# A minibinder for probable molybdenum cofactor guanylyltransferase

The target is a probable molybdenum cofactor guanylyltransferase from Eubacteriales.

Target sequence: MKDDGRKNSVENPLCRTAAILAGGKGLRMGQDKQTLSRKGQVLVHSLIGQLQAYFDEIIVVTNSAGLYQGHDVLLTRDKLPSRGPMSGIHAALSVAVSPYIYLTACDMPAFEPELLQLLMAELNSCQPCSGVAVEREFRSRDGSLRLRPEIFHAVYAKSLLAGLREQVLSQRSKVEDFMHATDFHFLKEEKVRQILPDWSVFTNINTPAEAAAAGLDPLTATDHF

Starting binder: SEEDEQNAEVLALIREALELEGEEADELFAMALFLMAKLFAEREAAEESEDEREEIHERYEAFNDRVYEEMGDKPVVLTPDVSAVAFAYVNR

Predicted structure:
Amino acid sequence: MKDDGRKNSVENPLCRTAAILAGGKGLRMGQDKQTLSRKGQVLVHSLIGQLQAYFDEIIVVTNSAGLYQGHDVLLTRDKLPSRGPMSGIHAALSVAVSPYIYLTACDMPAFEPELLQLLMAELNSCQPCSGVAVEREFRSRDGSLRLRPEIFHAVYAKSLLAGLREQVLSQRSKVEDFMHATDFHFLKEEKVRQILPDWSVFTNINTPAEAAAAGLDPLTATDHF
Amino acid sequence: SEEDEQNAEVLALIREALELEGEEADELFAMALFLMAKLFAEREAAEESEDEREEIHERYEAFNDRVYEEMGDKPVVLTPDVSAVAFAYVNR
Repeated sequence: MKDDGRKNSVENPLCRTAAILAGGKGLRMGQDKQTLSRKGQVLVHSLIGQLQAYFDEIIVVTNSAGLYQGHDVLLTRDKLPSRGPMSGIHAALSVAVSPYIYLTACDMPAFEPELLQLLMAELNSCQPCSGVAVEREFRSRDGSLRLRPEIFHAVYAKSLLAGLREQVLSQRSKVEDFMHATDFHFLKEEKVRQILPDWSVFTNINTPAEAAAAGLDPLTATDHF
Repeated sequence: SEEDEQNAEVLALIREALELEGEEADELFAMALFLMAKLFAEREAAEESEDEREEIHERYEAFNDRVYEEMGDKPVVLTPDVSAVAFAYVNR
């Protein structure tokens, strides 16, 4: 038995599912964050490969199933008539087989196993809980300290399904507010900074200019069929 | 039309998949979804006019919505074997 300790050290039997929120309705070619690539390697495909070392099930919530040809994933799509990530989280939890999921997004393609280890350890200590997320500090313009959770690279309980549905149907779409209204457990910034001093895993790519500055370009869907 | 016939092939695959279970169903779902993506990508690529490409994209969105409406809440499990079958079908 050779070194498989990375997978074993971050495994959690309550969280065998990872999910990637991979797009909104109606994304066009050249604007589709799912096609962001570096030197011909699509970043979300690389993320799937990294997650497969730690999870039994990878869910992709997408409107663009063809982009995942050749990848060992479970494809699904938003079920609720809503905006933003809350509907995607609901869709992922609806099909997940484990009681908890690790959630990220295709526009946040970095992955850090040490962060996953912190999340999984905290998940063990907070049972039962609604989930685990990193909480970062920032200062408002008036100098006051505010705490903001990271909604991606976070753990969500399948038991949240009914609450998520209720929030979406009531048009309350902010995941941060929902986390604070439920039994989420938050990793303090200082603990996370010990392993992620630059916060790079939480960097997302939102615009073509940001992609270009990072040395990325989208692939078109026609390049892969 | 040829587009209507091609779209009907996608829906026929979906409807056949709905009568099955397991890997066989997943193969047909993947065939349908990958075929749909390929057909619309080819239609968009064939047009030089931006206005016409936008119209094709709007038809894609509407047809994609119809396909997923017929699938309901059925997820599609892609394994290497399922993907290989769907890839071969779409690219024969």

All structures and effects of mutations described here are computed predictions, not measurements.

## Helices 4 and 2

Trial 1. True or false: F87Y changes binding very little compared with the starting design?

Prediction: False; binding improves greatly. In helix 4, tyrosine rests against target Q69 just as phenylalanine does, so that contact does not explain the gain. New links elsewhere may contribute: binder E44 forms a salt bridge with target R28, while binder E61 and G72 hydrogen-bond to target N63 and K79, respectively. This variant becomes the reference, the best design so far, on which further mutations are made.

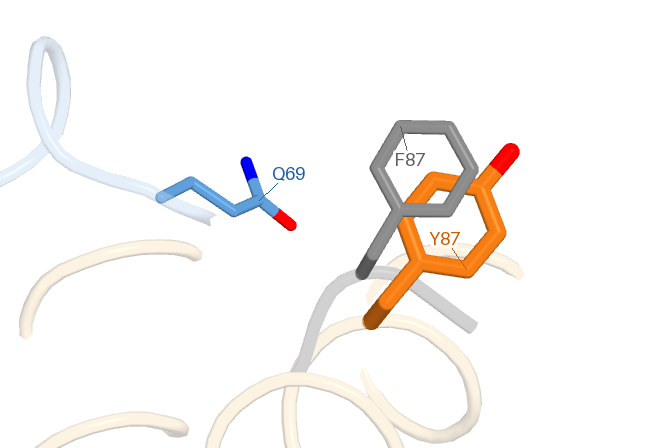
F87Y beside target Q69, with the old side chain gray, the new one orange and target residues blue. These views use one predicted model apiece and draw its polar contacts as dashes; a bond that most other predictions lack is treated as absent in the text.

Trial 2. How does the A37L variant bind compared with the reference?

Prediction: Far more weakly. Alanine in helix 2 touches target F225, and leucine also reaches L27, G66 and L67. However, binder E61 loses its hold on target G26 and N63, suggesting that the nonpolar bulk displaces useful polar contacts. Alanine stays.

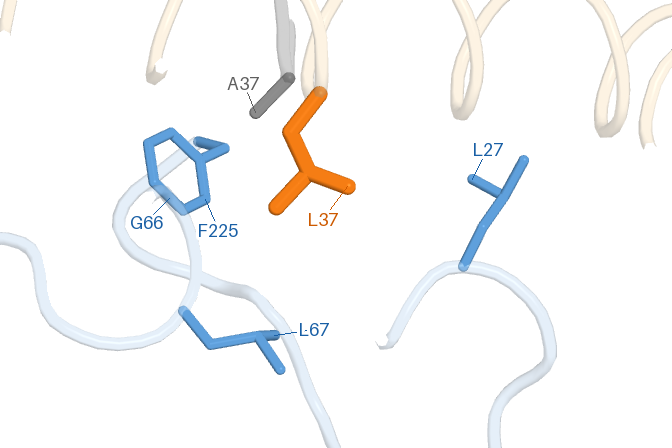
A37L with target L27, G66, L67 and F225.

Trial 3. What does A37I do to affinity for the target?

Prediction: Lowers it sharply. The binder cannot be placed reliably, leaving no contacts to compare with alanine's against target F225. Isoleucine may be another awkward nonpolar fit, and it is not kept.

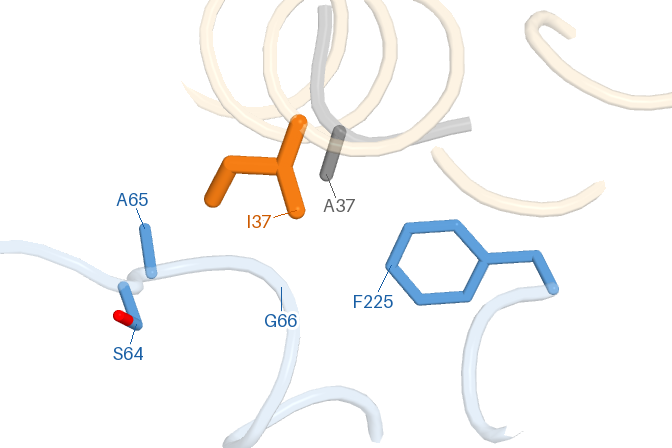
A37I with target S64, A65, G66 and F225.

## Helix 3 and target R28

Trial 4. Could you tell me whether the H57E variant binds more tightly or more loosely than the reference?

Prediction: Much more loosely. Glutamate keeps histidine's contact with target R28 and adds a salt bridge to it. But binder E54 loses its own bridge to that arginine, and binder E61 leaves target G26. The new charge pair seems to come at its neighbours' expense, and histidine stays.

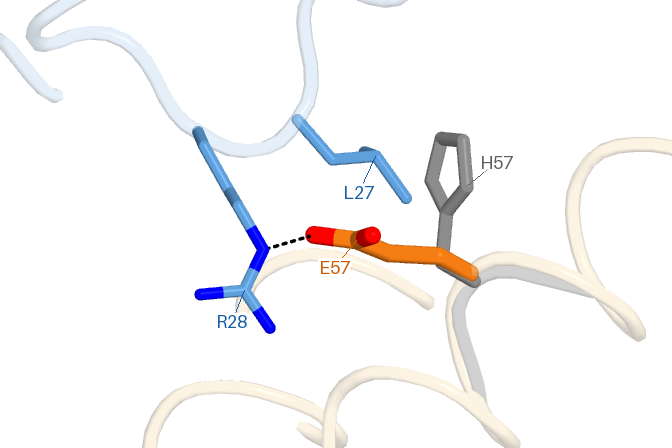
H57E near target L27 and R28, with the old binder overlaid on the new pose.

## The strand and the nearby helices

Trial 5. Does V77K strengthen or weaken the complex?

Prediction: Strengthens it. On the binder's strand, valine lies against target L74. Lysine's long hydrocarbon stem can do the same, while its charged tip adds a salt bridge to target D72, the likely source of the gain. The reference now carries F87Y and V77K.

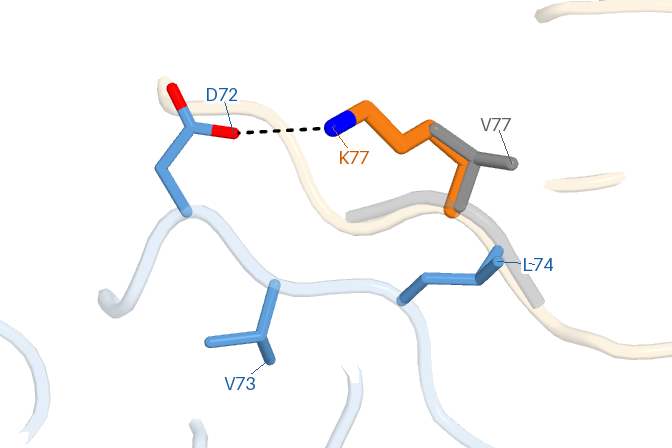
V77K with target D72, V73 and L74.

Trial 6. True or false: K77Y makes little difference to binding?

Prediction: False; binding deteriorates severely. Tyrosine still touches target L74 but has no positive charge for D72. The salt bridge disappears, as does a hydrogen bond from binder N64 to target N63. Lysine stays.

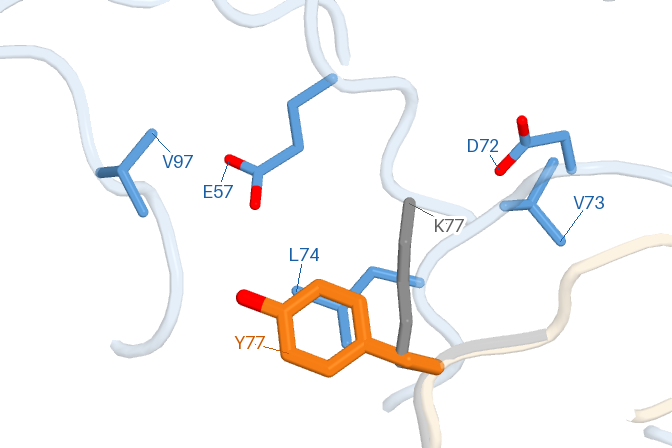
K77Y with target residues including D72, V73 and L74.

Trial 7. How would you describe the E44D variant's binding relative to the reference?

Prediction: Much the same. The shorter acid in helix 2 gives up the salt bridge to target R28 and meets target F225, as do binder F40, H57 and Y60. Gains and losses may cancel, and the mutation is not kept.

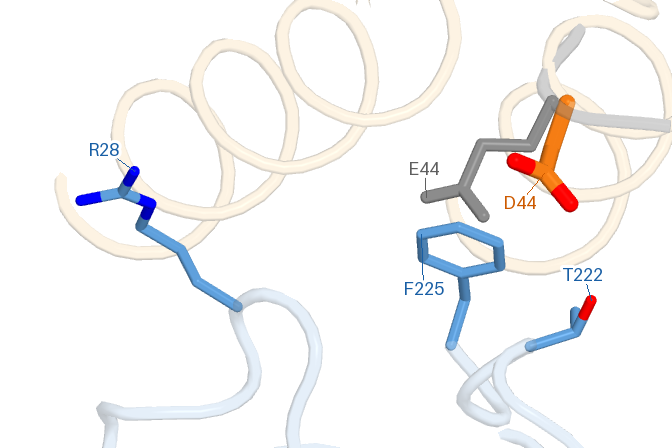
E44D with target R28, T222 and F225.

Trial 8. What happens to affinity with L78H?

Prediction: It falls steeply. This strand leucine nestles among target Y68, V73 and L75, with its backbone hydrogen-bonded to that of V73. Histidine yields no dependable bound arrangement, plausibly because a polar ring suits this hydrophobic patch poorly. Leucine stays.

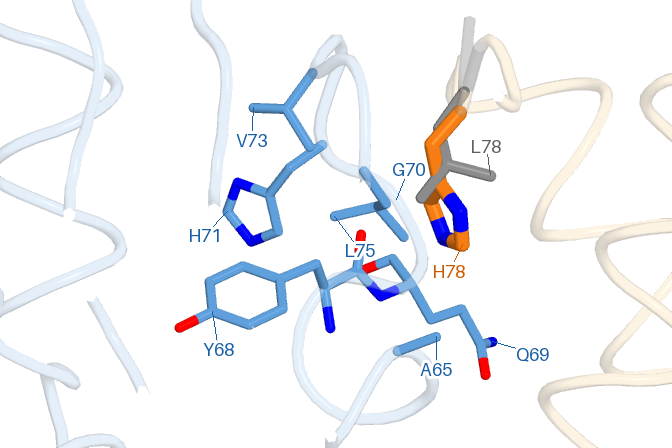
L78H with target residues including Y68, V73 and L75.

Trial 9. Would you say the E50K variant binds more tightly or more loosely than the reference?

Prediction: Neither; it binds about as well. Reversing this charge in helix 3 removes a salt bridge to target R28, and lysine finds no lasting partner. That bridge appears dispensable, and the reference is unchanged.

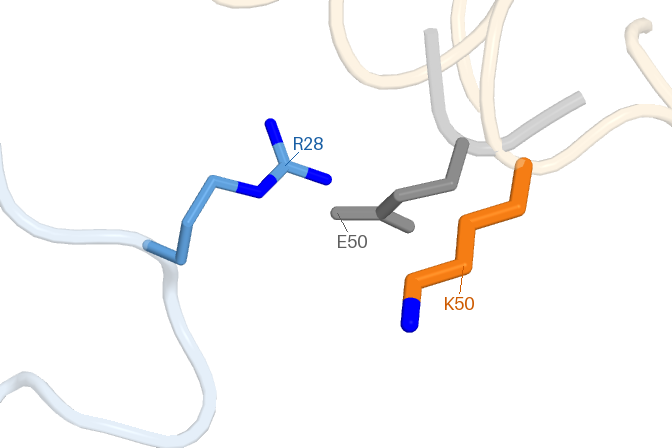
E50K with target R28.

Trial 10. Does V76I make the complex stronger or weaker?

Prediction: Neither. Valine and isoleucine alike pair with target L75 through a backbone hydrogen bond, which an extra side-chain carbon need not disturb. Valine stays.

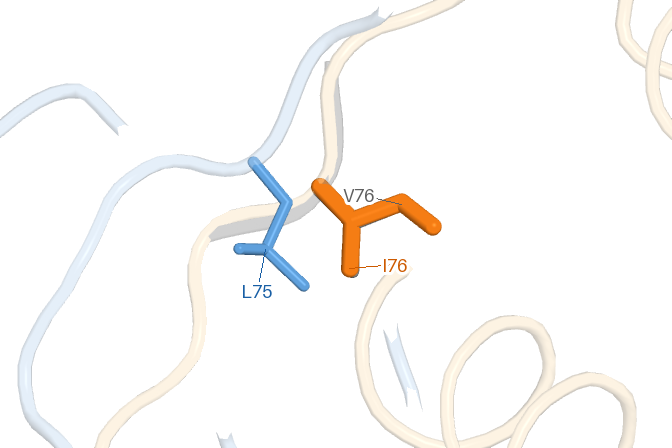
V76I with target L75.

Trial 11. True or false: K77F leaves binding close to that of the reference?

Prediction: False; binding worsens. Like tyrosine, phenylalanine keeps the contact with target L74 and forfeits the salt bridge to D72. Together with valine, these variants suggest that the charge matters, although this contact alone cannot explain why tyrosine suffers more. Lysine is retained.

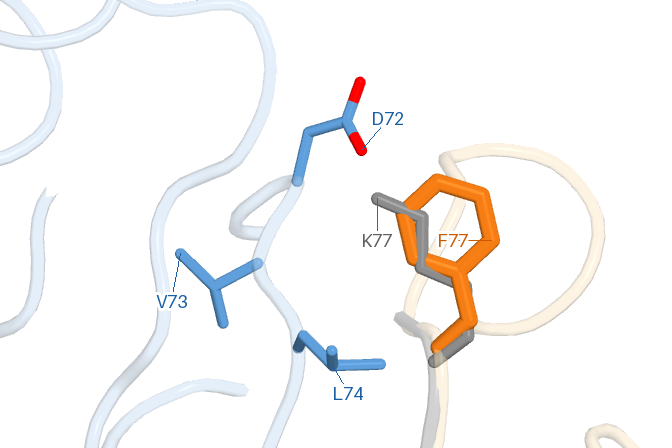
K77F with target D72, V73 and L74.

## Facing the target's loops

Trial 12. How does binding of the E61D variant compare with the reference?

Prediction: It is about equal. Glutamate in helix 3 hydrogen-bonds to target N63 and the backbone of G26, whereas the shorter aspartate leans on target K25. Those bonds seem replaceable, so their loss alone probably does not explain trials 2 and 4. Glutamate stays.

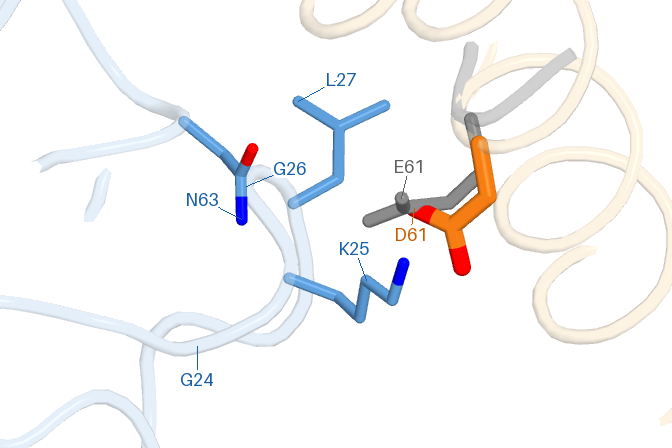
E61D with target residues including K25, G26 and N63.

Trial 13. What does A37E do to the binder's affinity?

Prediction: Raises it. Where alanine touches target F225, glutamate lies against target S64 and A65 and hydrogen-bonds to the backbone of A65 and G66. A carboxylate can accept bonds from the backbone NH groups exposed at the start of a helix. Leucine and isoleucine cannot, which may explain why added size pays only with glutamate. A37E joins F87Y and V77K in the reference.

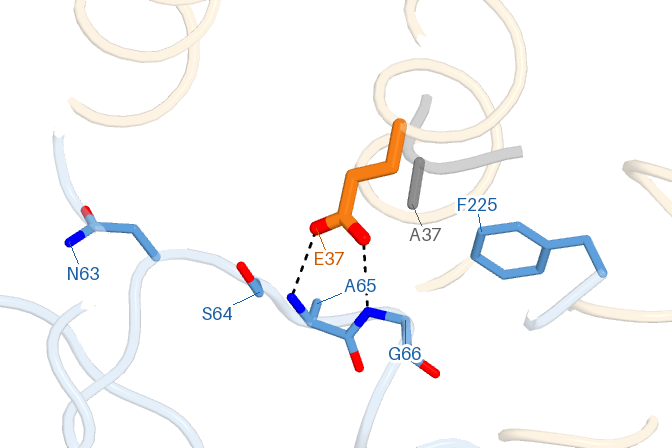
A37E with target N63, S64, A65, G66 and F225.

Trial 14. Can you tell me whether D73Y tightens or loosens binding?

Prediction: Neither. Aspartate in this binder loop touches target K79, and tyrosine extends the contact to D78, while binder H57 loses its hydrogen bond to target G26. The broader contact brings no evident benefit, and aspartate stays.

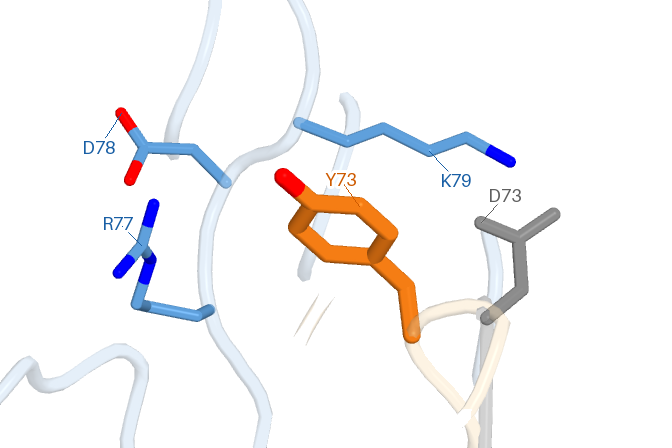
D73Y with target R77, D78 and K79.

## Along helix 3

Trial 15. Is the complex strengthened or weakened by D51E?

Prediction: Neither. The charge is preserved, and neither acid makes a persistent contact with the target, so there is probably little to change. The reference stands.

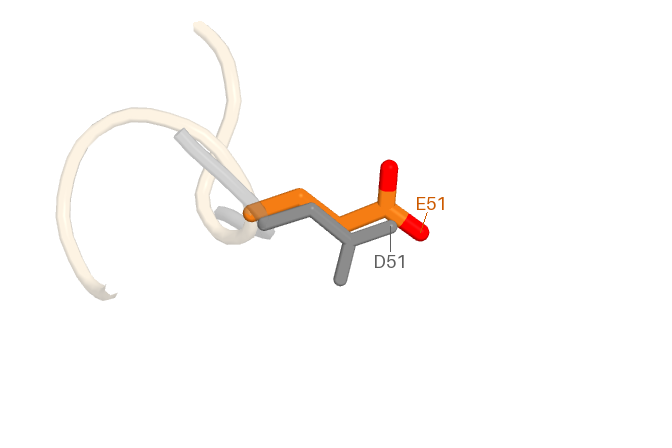
D51E, with no target residue near enough to be drawn.

Trial 16. True or false: H57L changes binding very little?

Prediction: True. Leucine loses histidine's hydrogen bond to the backbone of target G26 but still lies against R28. Unlike glutamate here, it leaves the bridge from binder E54 to target R28 intact, which may be why it is tolerated. Histidine stays.

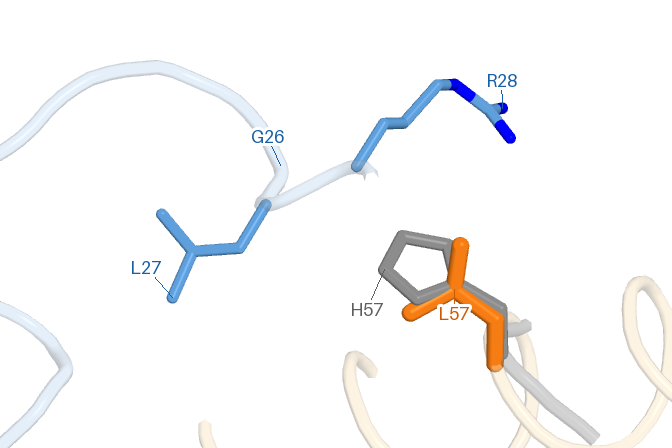
H57L with target G26, L27 and R28.

Trial 17. How well does the N64R variant bind compared with the reference?

Prediction: About as well. Asparagine hydrogen-bonds to target R77, whereas arginine settles against target N63. Binder D65 loses its salt bridge to target R77, but binder Y68 and G72 gain hydrogen bonds to target N63 and R77, respectively, perhaps compensating. The mutation is not kept.

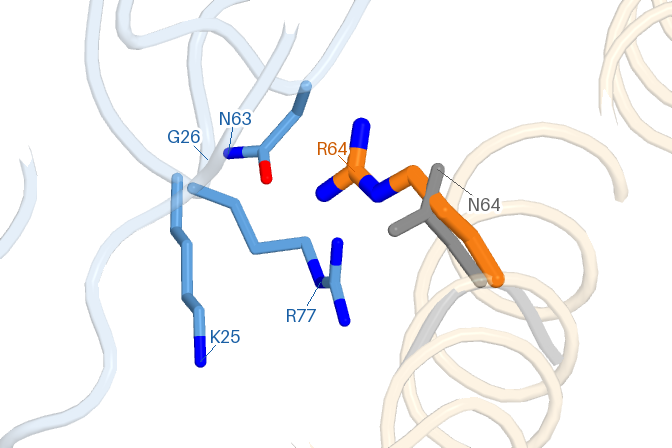
N64R with target K25, G26, N63 and R77.

## The whole interface

The best design carries A37E, V77K and F87Y. Its interface is modelled with confidence, and it is predicted to bind far better than the starting design.

Final binder: SEEDEQNAEVLALIREALELEGEEADELFAMALFLMEKLFAEREAAEESEDEREEIHERYEAFNDRVYEEMGDKPVKLTPDVSAVAYAYVNR

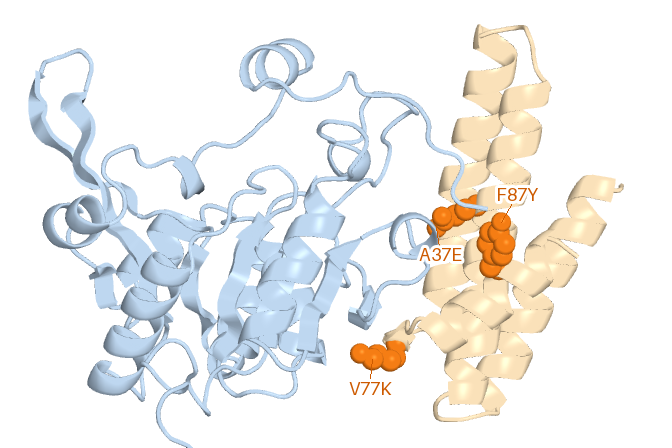
The final complex, with the target pale blue, the binder pale orange and the side chains of A37E, V77K and F87Y as orange spheres.

What does this target want from a binder? The predictions favor a short strand whose backbone, at positions 76 and 78, pairs with target L75 and V73. On that strand they favor leucine at 78 for the hydrophobic patch, and lysine at 77 to lie along target L74 and reach D72. On the binder's helices, they favor glutamate at 37 to meet the backbone of target A65 and G66, and tyrosine over phenylalanine at 87, beside target Q69 and F225.

Helix 3 offers acids to the target's basic loops, with binder E54 facing target R28 and binder D65 facing target K25 and R77, though neither acid is mutated in these trials. Binder positions 44, 50, 51, 61, 64, 73 and 76 each tolerate the substitution tried, and 57 accepts histidine or leucine.

The predictions argue against leucine or isoleucine at 37, glutamate at 57, aromatic rings at 77 and histidine at 78. An added contact, even a salt bridge, is best judged together with whatever it displaces.